# Designing a minibinder against a betaproteobacterial SCP2 domain-containing protein

This site asks a binder to cover greasy side chains while also accommodating exposed backbone groups and nearby positive charges. Burying a hydrophobic surface usually pays, but taking water away from a polar group is costly unless it gets a new partner.

The target is an SCP2 domain-containing protein from Betaproteobacteria: MRTDESTWRQVLAAMPAGDVEVSEALAVAFVGSDDFKAKSGSAWLWWPGGPGRPARRCDWNGFFPADWGMLMVMSEAALETVCAEGDSCMAGLVRRGKIMPFLLQQRDALEAAGILDFIEALELATPKH

The starting design is an 80-residue minibinder: MAREVRLSLAELRALAEARRRREGREEPPLPPSDDDPFSVVLTITPDGRSYLTVEGPLSKEAQEILRELMLMMIERARRR

Modelled complex:
């Protein structure tokens, strides 16, 4: 069963919008696991540090742009669960390996971009140093 | 009690080569990297979760190696 574009937009539209005006915000990028394995497809972008930013889709070519702070690889089942239960279930999905998070920047950059609170909500920690 | 393991680009390249040998694939050596400051910190929690943090610049070659590690981590997590 494939998750369509409207489902992605619904999930990302429900993510909290930051109150911070950030000129060099970093994105949290969501990529489906099938697209990740194929090294191509769609990436869905959310900027926690940007006020009221809408969901944005871009073509993904298998590389990680420099303005990505974090990558979330989600199975189709995980996306369906988030759609049904809301974003509060993501920490549990990460714990069960259904969402795989990858931090693409160090703590200082993630904090400045407003991503650190999201990371902590997933029950993750940045490395010490 | 989470553990952190820091892996340099050279260590990641060696892991990728070792994995390819175990899988019976014979592929050309990866090109040399000019970027020694790149590293990855792998975090492993007591409940078995794994995730990583990138430190340093993501050259094209570093990204190719990192993607292979990420894919391996994704496949392993699905088996739980």
């Amino acid at each position: 069963m494939r998750t369509d574009e409207s489902t992605w937009r619904q999930v990302l539209a429900a993510m909290p919008a930051g109150d911070v005006e950030v000129s060099e915000a970093l994105a949290v990028a969501f990529v489906g696991s099938d697209d990740f394995k194929a090294k191509s497809g769609s990436a869905w972008l959310w900027w926690p540090g940007g006020p009221g930013r809408p969901a944005r889709r871009c073509d993904w070519n298998g590389f990680f742009p420099a303005d990505w702070g974090m990558l979330m690889v989600m199975s189709e089942a995980a996306l369906e669960t988030v759609c049904a239960e809301g974003d509060s279930c993501m920490a549990g999905l990460v714990r069960r390996g259904k969402i795989m998070p990858f931090l693409l920047q160090q703590r200082d950059a993630l904090e400045a971009a407003g991503i650190l609170d999201f990371i902590e909500a997933l029950e993750l920690a940045t490395p010490k140093h | 009690m989470a553990r952190e393991v820091r892996l340099s680009l050279a260590e990641l390249r060696a892991l990728a080569e070792a994995r390819r040998r175990r899988e019976g694939r014979e592929e050309p050596p990866l090109p040399p990297s000019d970027d020694d400051p790149f590293s990855v910190v792998l975090t492993i929690t007591p409940d078995g979760r794994s995730y990583l943090t990138v430190e340093g610049p993501l050259s094209k070659e570093a990204q190719e190696i990192l993607r292979e590690l990420m894919l391996m981590m994704i496949e392993r997590a699905r088996r739980r």

Every structure and binding outcome here is computed, and none is measured.

The binder's third strand pairs with the target backbone at Leu103, while its second helix lies across target Phe36, Phe63, Phe64 and Phe102. Each variant makes substitutions in the template, meaning the best binder so far.

## 1. K60H

Binder Lys60, in the second helix, rests against target Phe63. With histidine there, predicted binding is essentially unchanged, and the template stays. His60 meets the same ring, so either side chain seems adequate for this contact.

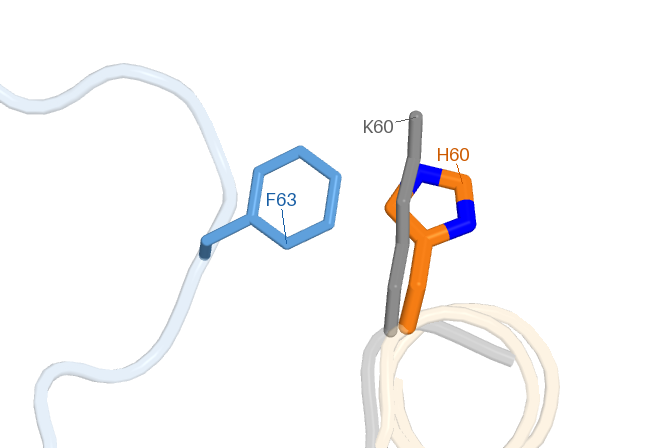
K60H beside target Phe63, with the old side chain gray, the new one orange and the target's residues blue. Throughout, dashed lines are the polar contacts of just the one model drawn; only those that persist from model to model count as bonds in the text.

## 2. D34E

Binder Asp34 sits in a loop with no lasting target contact. The variant comes out level in the prediction and is not kept. Glutamate carries the same charge a little farther out but finds no partner either.

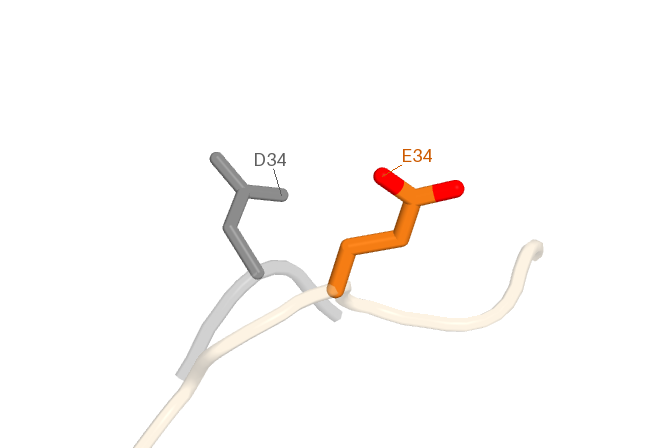
D34E, with no target residue near enough to draw.

## 3. E55L and Q63I

Binder Glu55, in the third strand, touches target Gln106. Binder Gln63, in the second helix, contacts target Phe63 and Phe64 and hydrogen-bonds to the latter's backbone.

By the model, this variant is far less likely to bind, and it is dropped. It cannot be placed reliably on the target, so there are no new contacts to interpret. Isoleucine's inability to form the glutamine's hydrogen bond may matter, but either substitution could be responsible.

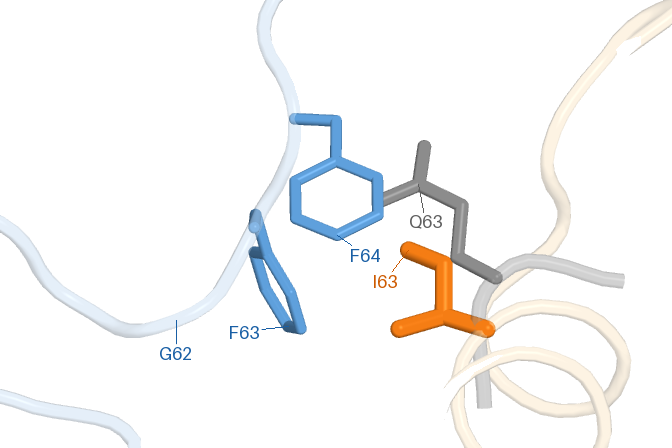
Q63I with target Gly62, Phe63 and Phe64.

## 4. Q63W

Here binder Gln63 alone changes, putting a large aromatic beside target Phe63 and Phe64. The substitution is predicted to diminish binding, so glutamine stays.

Trp63 touches target Phe64 and Leu104 but gives up Phe63 and the backbone hydrogen bond. Binder Glu55 and Arg67 also lose packing, although binder Met73 gains target Met100. Added hydrophobic surface apparently does not repay the loss of a well-placed amide.

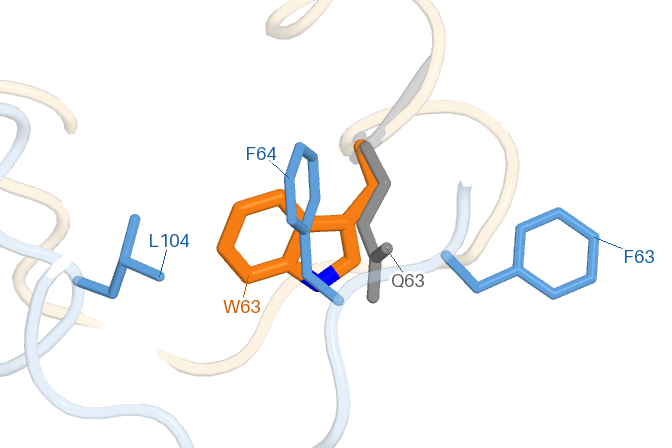
Q63W among target Phe63, Phe64 and Leu104.

## 5. R6K and R67M

Binder Arg6, in the first strand, grazes target Lys128 and His129. Binder Arg67, in the second helix, contacts target Gly62, Phe64 and the similarly charged Lys39, and hydrogen-bonds to the Gly62 backbone.

The pair comes out behind in the prediction and is discarded. Lys6 still grazes target His129, while Met67 lies against target Phe36, Lys39 and Phe64. Methionine removes the charge repulsion but cannot donate a hydrogen bond. That loss is the likelier cause, though it is not isolated.

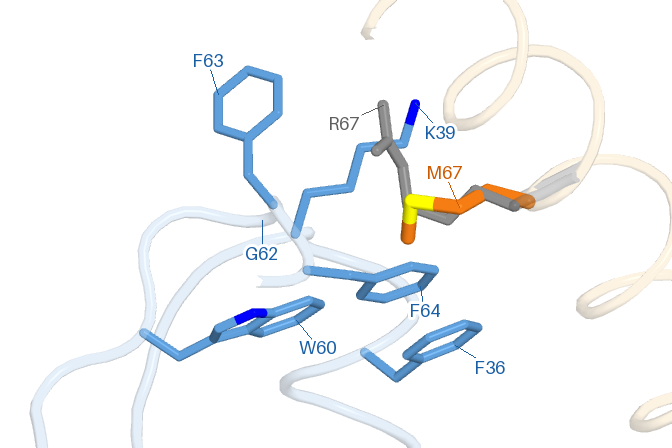
R67M with nearby target residues including Phe36, Lys39, Gly62 and Phe64.

## 6. E4Y

In the first strand, binder Glu4 leans on target Pro127. Tyrosine makes the design neither more nor less likely to bind, by the model, and is not adopted. It keeps that contact and adds packing and a backbone hydrogen bond at target Thr126. The contacts do not explain why this brings no gain.

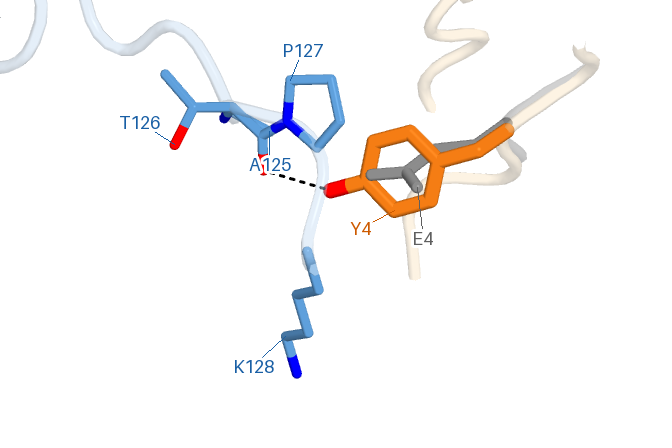
E4Y alongside target Ala125, Thr126, Pro127 and Lys128.

## 7. R67E and E75L

This variant reverses the charge of binder Arg67, which sits near target Lys39 and bonds to the target's Gly62 backbone. It also replaces binder Glu75, a residue of the same helix with no regular partner.

Together they are predicted to destabilize the complex, and neither is retained. Glu67 forms a salt bridge with target Lys39 and keeps Phe64, but loses the backbone bond, while Leu75 stays unengaged. Binder Leu71 and Ala77 lose packing too. A hydrogen-bond donor may be worth more at position 67 than a complementary charge, although E75L could contribute.

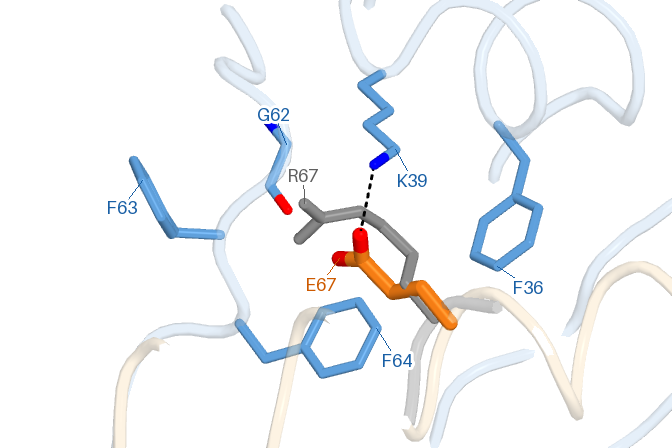
R67E amid target Phe36, Lys39, Gly62, Phe63 and Phe64.

## 8. R49E

Binder Arg49, in the third strand, lies against target Val94 and Arg95. Reversing its charge leaves predicted binding about where it was, and the template stands. Glu49 makes no persistent contact, even with the oppositely charged target Arg95, suggesting that the original packing contributes little.

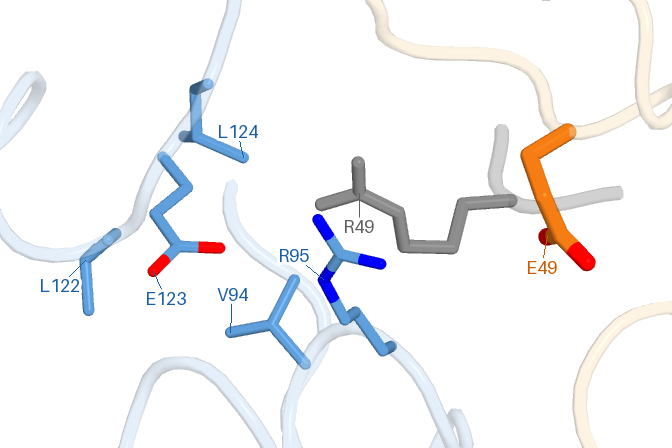
R49E near target Val94, Arg95 and Glu123.

## 9. Y51T and R78E

Binder Tyr51, in the third strand, touches target Pro101 and Leu124 and hydrogen-bonds to the target's Ala125 backbone. Binder Arg78, late in the second helix, hydrogen-bonds to target Ser33.

The combination is predicted to boost binding and becomes the template. Thr51 now contacts target Leu103, binder Thr43 reaches target Ala125, and Glu78 forms a salt bridge with target Lys37. Threonine suits strands and may allow a closer fit, while glutamate complements the lysine. How the benefit divides between them is unknown.

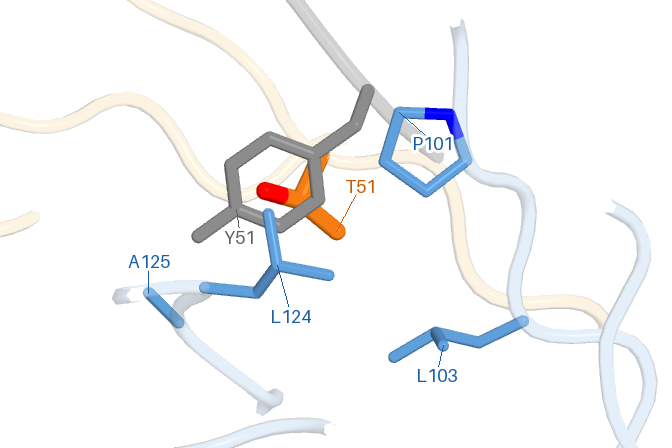
Y51T with target Pro101, Leu103, Leu124 and Ala125.

## 10. R80D

The binder's terminal Arg80 only brushes target Arg95. Aspartate ties with the template in the prediction and is not carried forward. It holds no steady contact, perhaps because a chain end is too mobile to sustain a salt bridge.

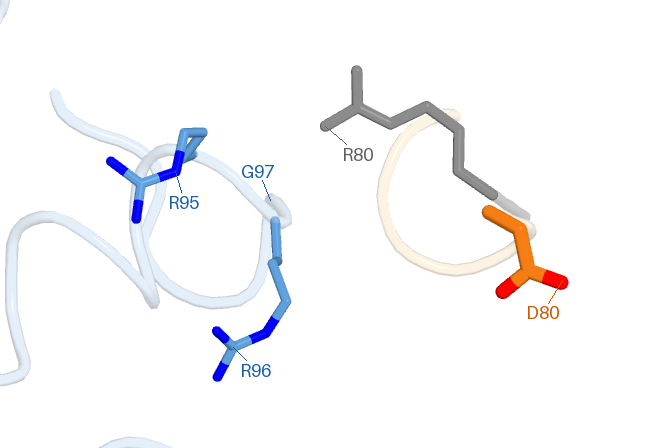
R80D near target Arg95, Arg96 and Gly97.

## 11. L52F

Binder Leu52, in the third strand, meets target Phe102 with its side chain and hydrogen-bonds to target Leu103, backbone to backbone. Phenylalanine makes the design less likely to bind, by the model, so leucine remains. Both interactions survive, leaving the decline unexplained by contacts alone. The larger, rigid ring may fit this space less comfortably.

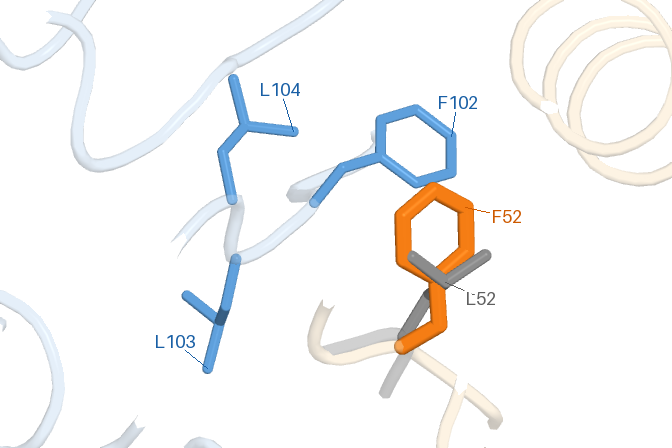
L52F against target Phe102, Leu103 and Leu104.

## 12. E4R and L52H

In this template, binder Glu4 touches target Pro127 and bonds to the target's Lys128 backbone, while binder Leu52 engages target Phe102 and Leu103. Replacing both puts the variant far behind in the prediction, and it is set aside.

Arg4 keeps only target Pro127. His52 still touches target Phe102, but its backbone pairing with Leu103 disappears, and binder Val41, Thr51 and Gln63 lose contacts. A polar ring plausibly unsettles the paired strand, though E4R may share the blame.

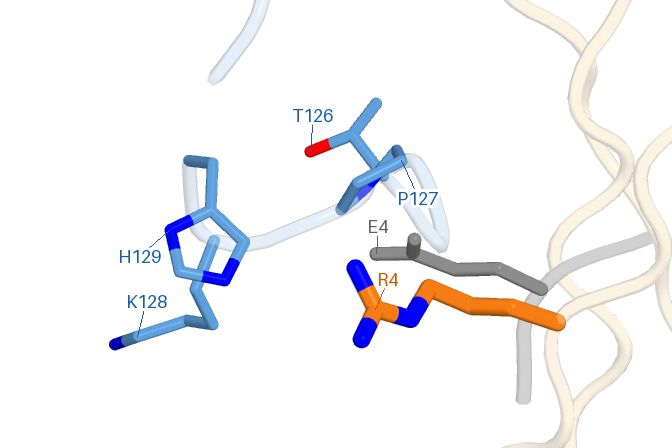
E4R beside target Thr126, Pro127, Lys128 and His129.

## 13. E64I

Binder Glu64, in the second helix, makes only glancing contact with target Phe63. Isoleucine is predicted to stabilize the complex, and it joins Thr51 and Glu78 in the template.

Ile64 settles against target Phe63, and a hydrocarbon side chain probably covers that ring better than a carboxylate does. Binder Arg67 also no longer holds its charge close to target Lys39, which may help, although binder Leu66 loses target Phe64.

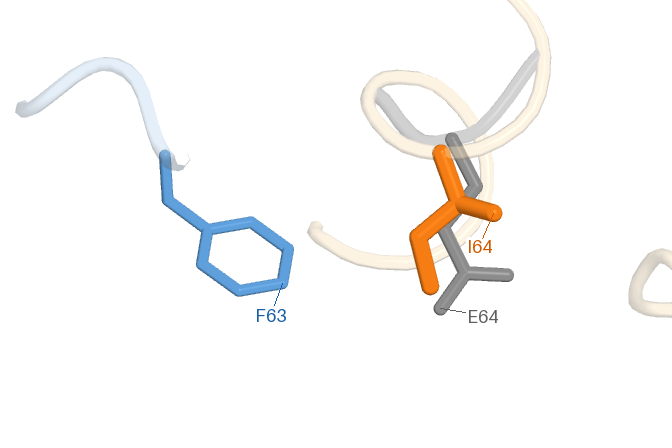
E64I next to target Phe63.

## 14. I74V and E75D

In the second helix, binder Ile74 nestles among target Phe36, Val73, Met100 and Phe102, while binder Glu75 has no consistent partner. Shortening both has no clear effect on predicted binding, so the template holds.

Val74 keeps the same neighbors, Asp75 forms a salt bridge with target Lys37, and binder Glu78 gains a hydrogen bond to target Ser33. Competition from water may limit the value of these polar additions.

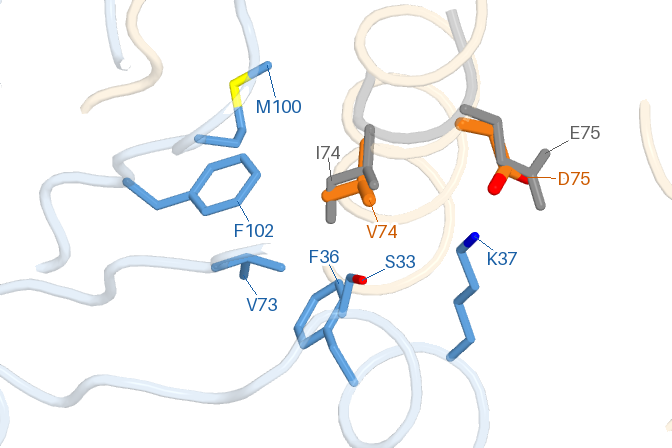
I74V and E75D with target Ser33, Phe36, Lys37, Val73, Met100 and Phe102.

## 15. M1P and S50I

Neither binder Met1, at the chain's start, nor binder Ser50, in the third strand, steadily touches the target. The prediction is a draw, and both original residues stay. The replacements are equally unengaged, so the added hydrophobic bulk at position 50 presumably covers nothing on the target.

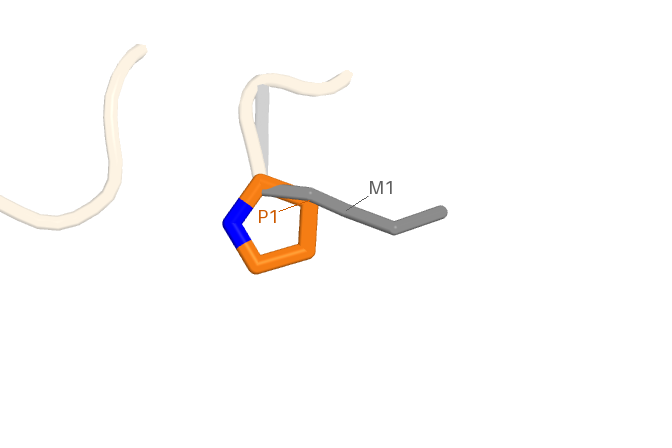
M1P, with no target residue within drawing range.

## 16. R49N and R67W

Binder Arg49 now touches target Arg95 and bonds to the target's Glu123 backbone. Binder Arg67 contacts target Lys39, Gly62 and Phe64, with its hydrogen bond to Gly62. The variant is about as likely to bind as the template, by the model, and is not taken up.

Asn49 merely skims target Arg95. Trp67 shifts to target Phe36, Lys37 and Lys39 and hydrogen-bonds to the Phe36 backbone. Unlike methionine and glutamate, tryptophan has a side-chain donor, which may explain the tolerance, though the template and accompanying substitutions differ.

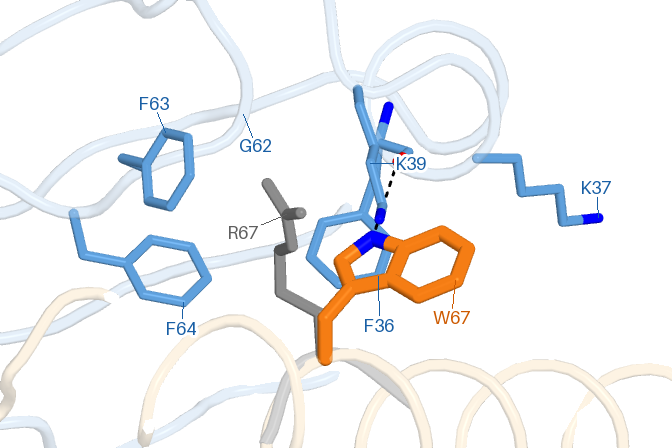
R67W with target residues including Phe36, Lys37, Lys39 and Gly62.

## 17. E55R and L71F

Binder Glu55 contacts target Gln106, and binder Leu71, in the second helix, touches target Phe36 and Lys37. Predicted binding holds steady, and the template is unchanged. Arg55 keeps its contact and adds target His129, including a backbone hydrogen bond, whereas Phe71 loses target Phe36. Gain and loss may cancel, or both may be minor.

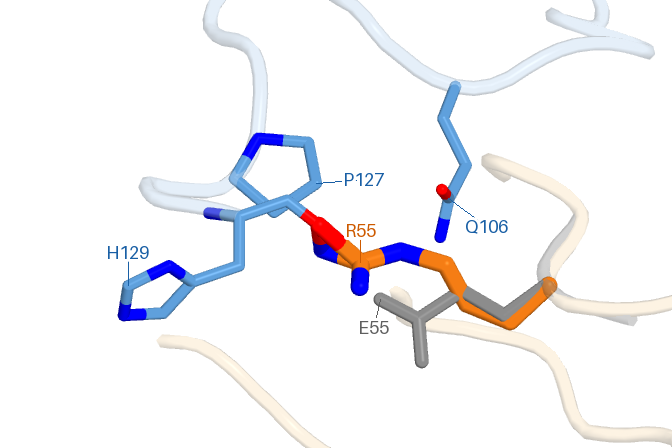
E55R with target Gln106, Pro127 and His129.

## 18. R49L

Leucine replaces binder Arg49, the neighbor of target Arg95 and Glu123. It comes out neither ahead nor behind in the prediction, so arginine stays. Leu49 rests on target Val94 and Arg95, and binder Asp47 gains a salt bridge to that arginine. This position appears to accept very different chemistries.

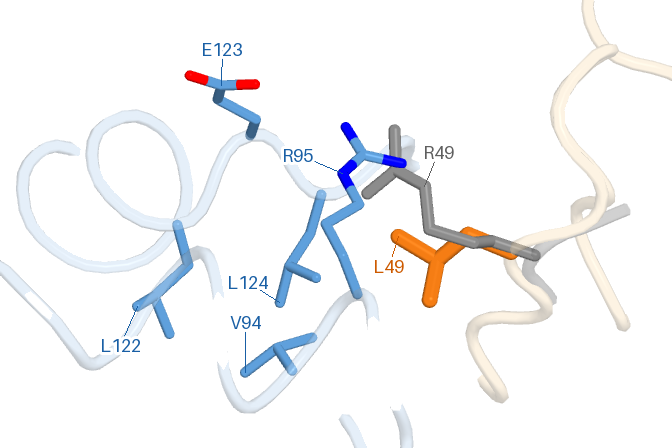
R49L near target Val94, Arg95 and Glu123.

## 19. I74V

Binder Ile74 is shortened on its own, within the patch of target Phe36, Val73, Met100 and Phe102. The modelled complex is about as stable as before, and isoleucine is retained. Valine reaches the whole patch, and binder Glu78 again bonds to target Ser33. The extra carbon seems dispensable.

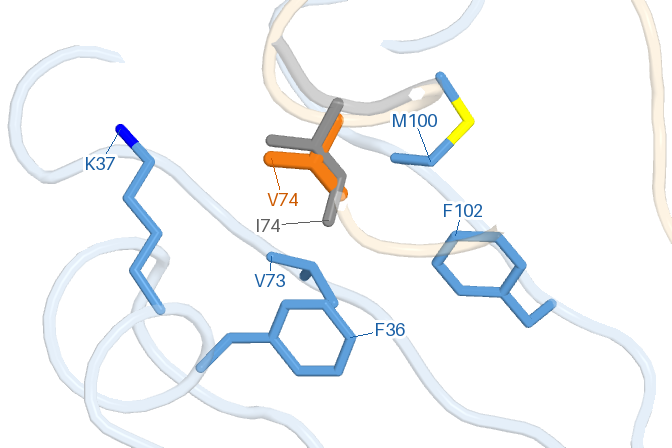
I74V among target Phe36, Val73, Met100 and Phe102.

## What this target wants from a binder

The best design is variant 13, which carries Y51T, E64I and R78E and comes out far ahead of the start in the prediction.

Its sequence is: MAREVRLSLAELRALAEARRRREGREEPPLPPSDDDPFSVVLTITPDGRSTLTVEGPLSKEAQIILRELMLMMIERAERR

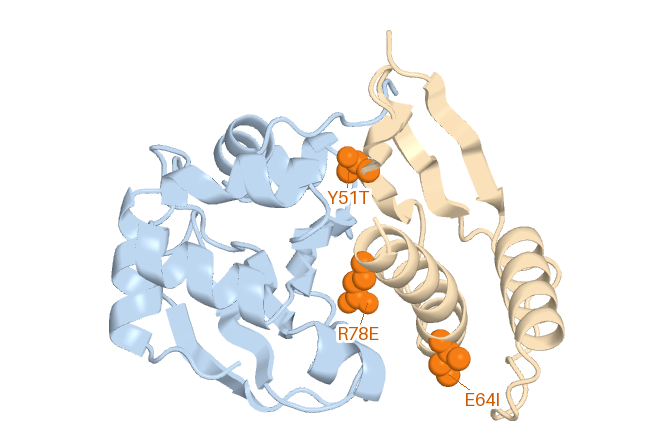
The final complex, with the target pale blue, the binder pale orange and the Y51T, E64I and R78E side chains as orange spheres.

The predictions favor a strand that pairs with target Leu103 through binder Leu52 and Val54, with leucine preferred over the rings tried at 52. Along the helix, they favor hydrophobic cover: binder Ile64 on target Phe63, and binder Met70, Leu71, Met73 and Ile74 over the surface around target Phe36 and Phe102. Valine also serves at 74, while Val54 and the two methionines are untested.

Within that cover, the predictions favor side chains that can hydrogen-bond to the target backbone, namely glutamine at binder position 63 and arginine or apparently tryptophan at 67. Binder Thr51 and Glu78 are favored as a pair, placing a small side chain by target Leu103 and an acid by target Lys37.

The changes to avoid, by the model, are rings at binder position 52, hydrophobic replacements at 63 and loss of the donor at 67, though only L52F and Q63W are tested alone. Substitutions in the binder's loops or at positions 49 and 60 make little predicted difference, and a new salt bridge or hydrogen bond does not by itself promise a gain.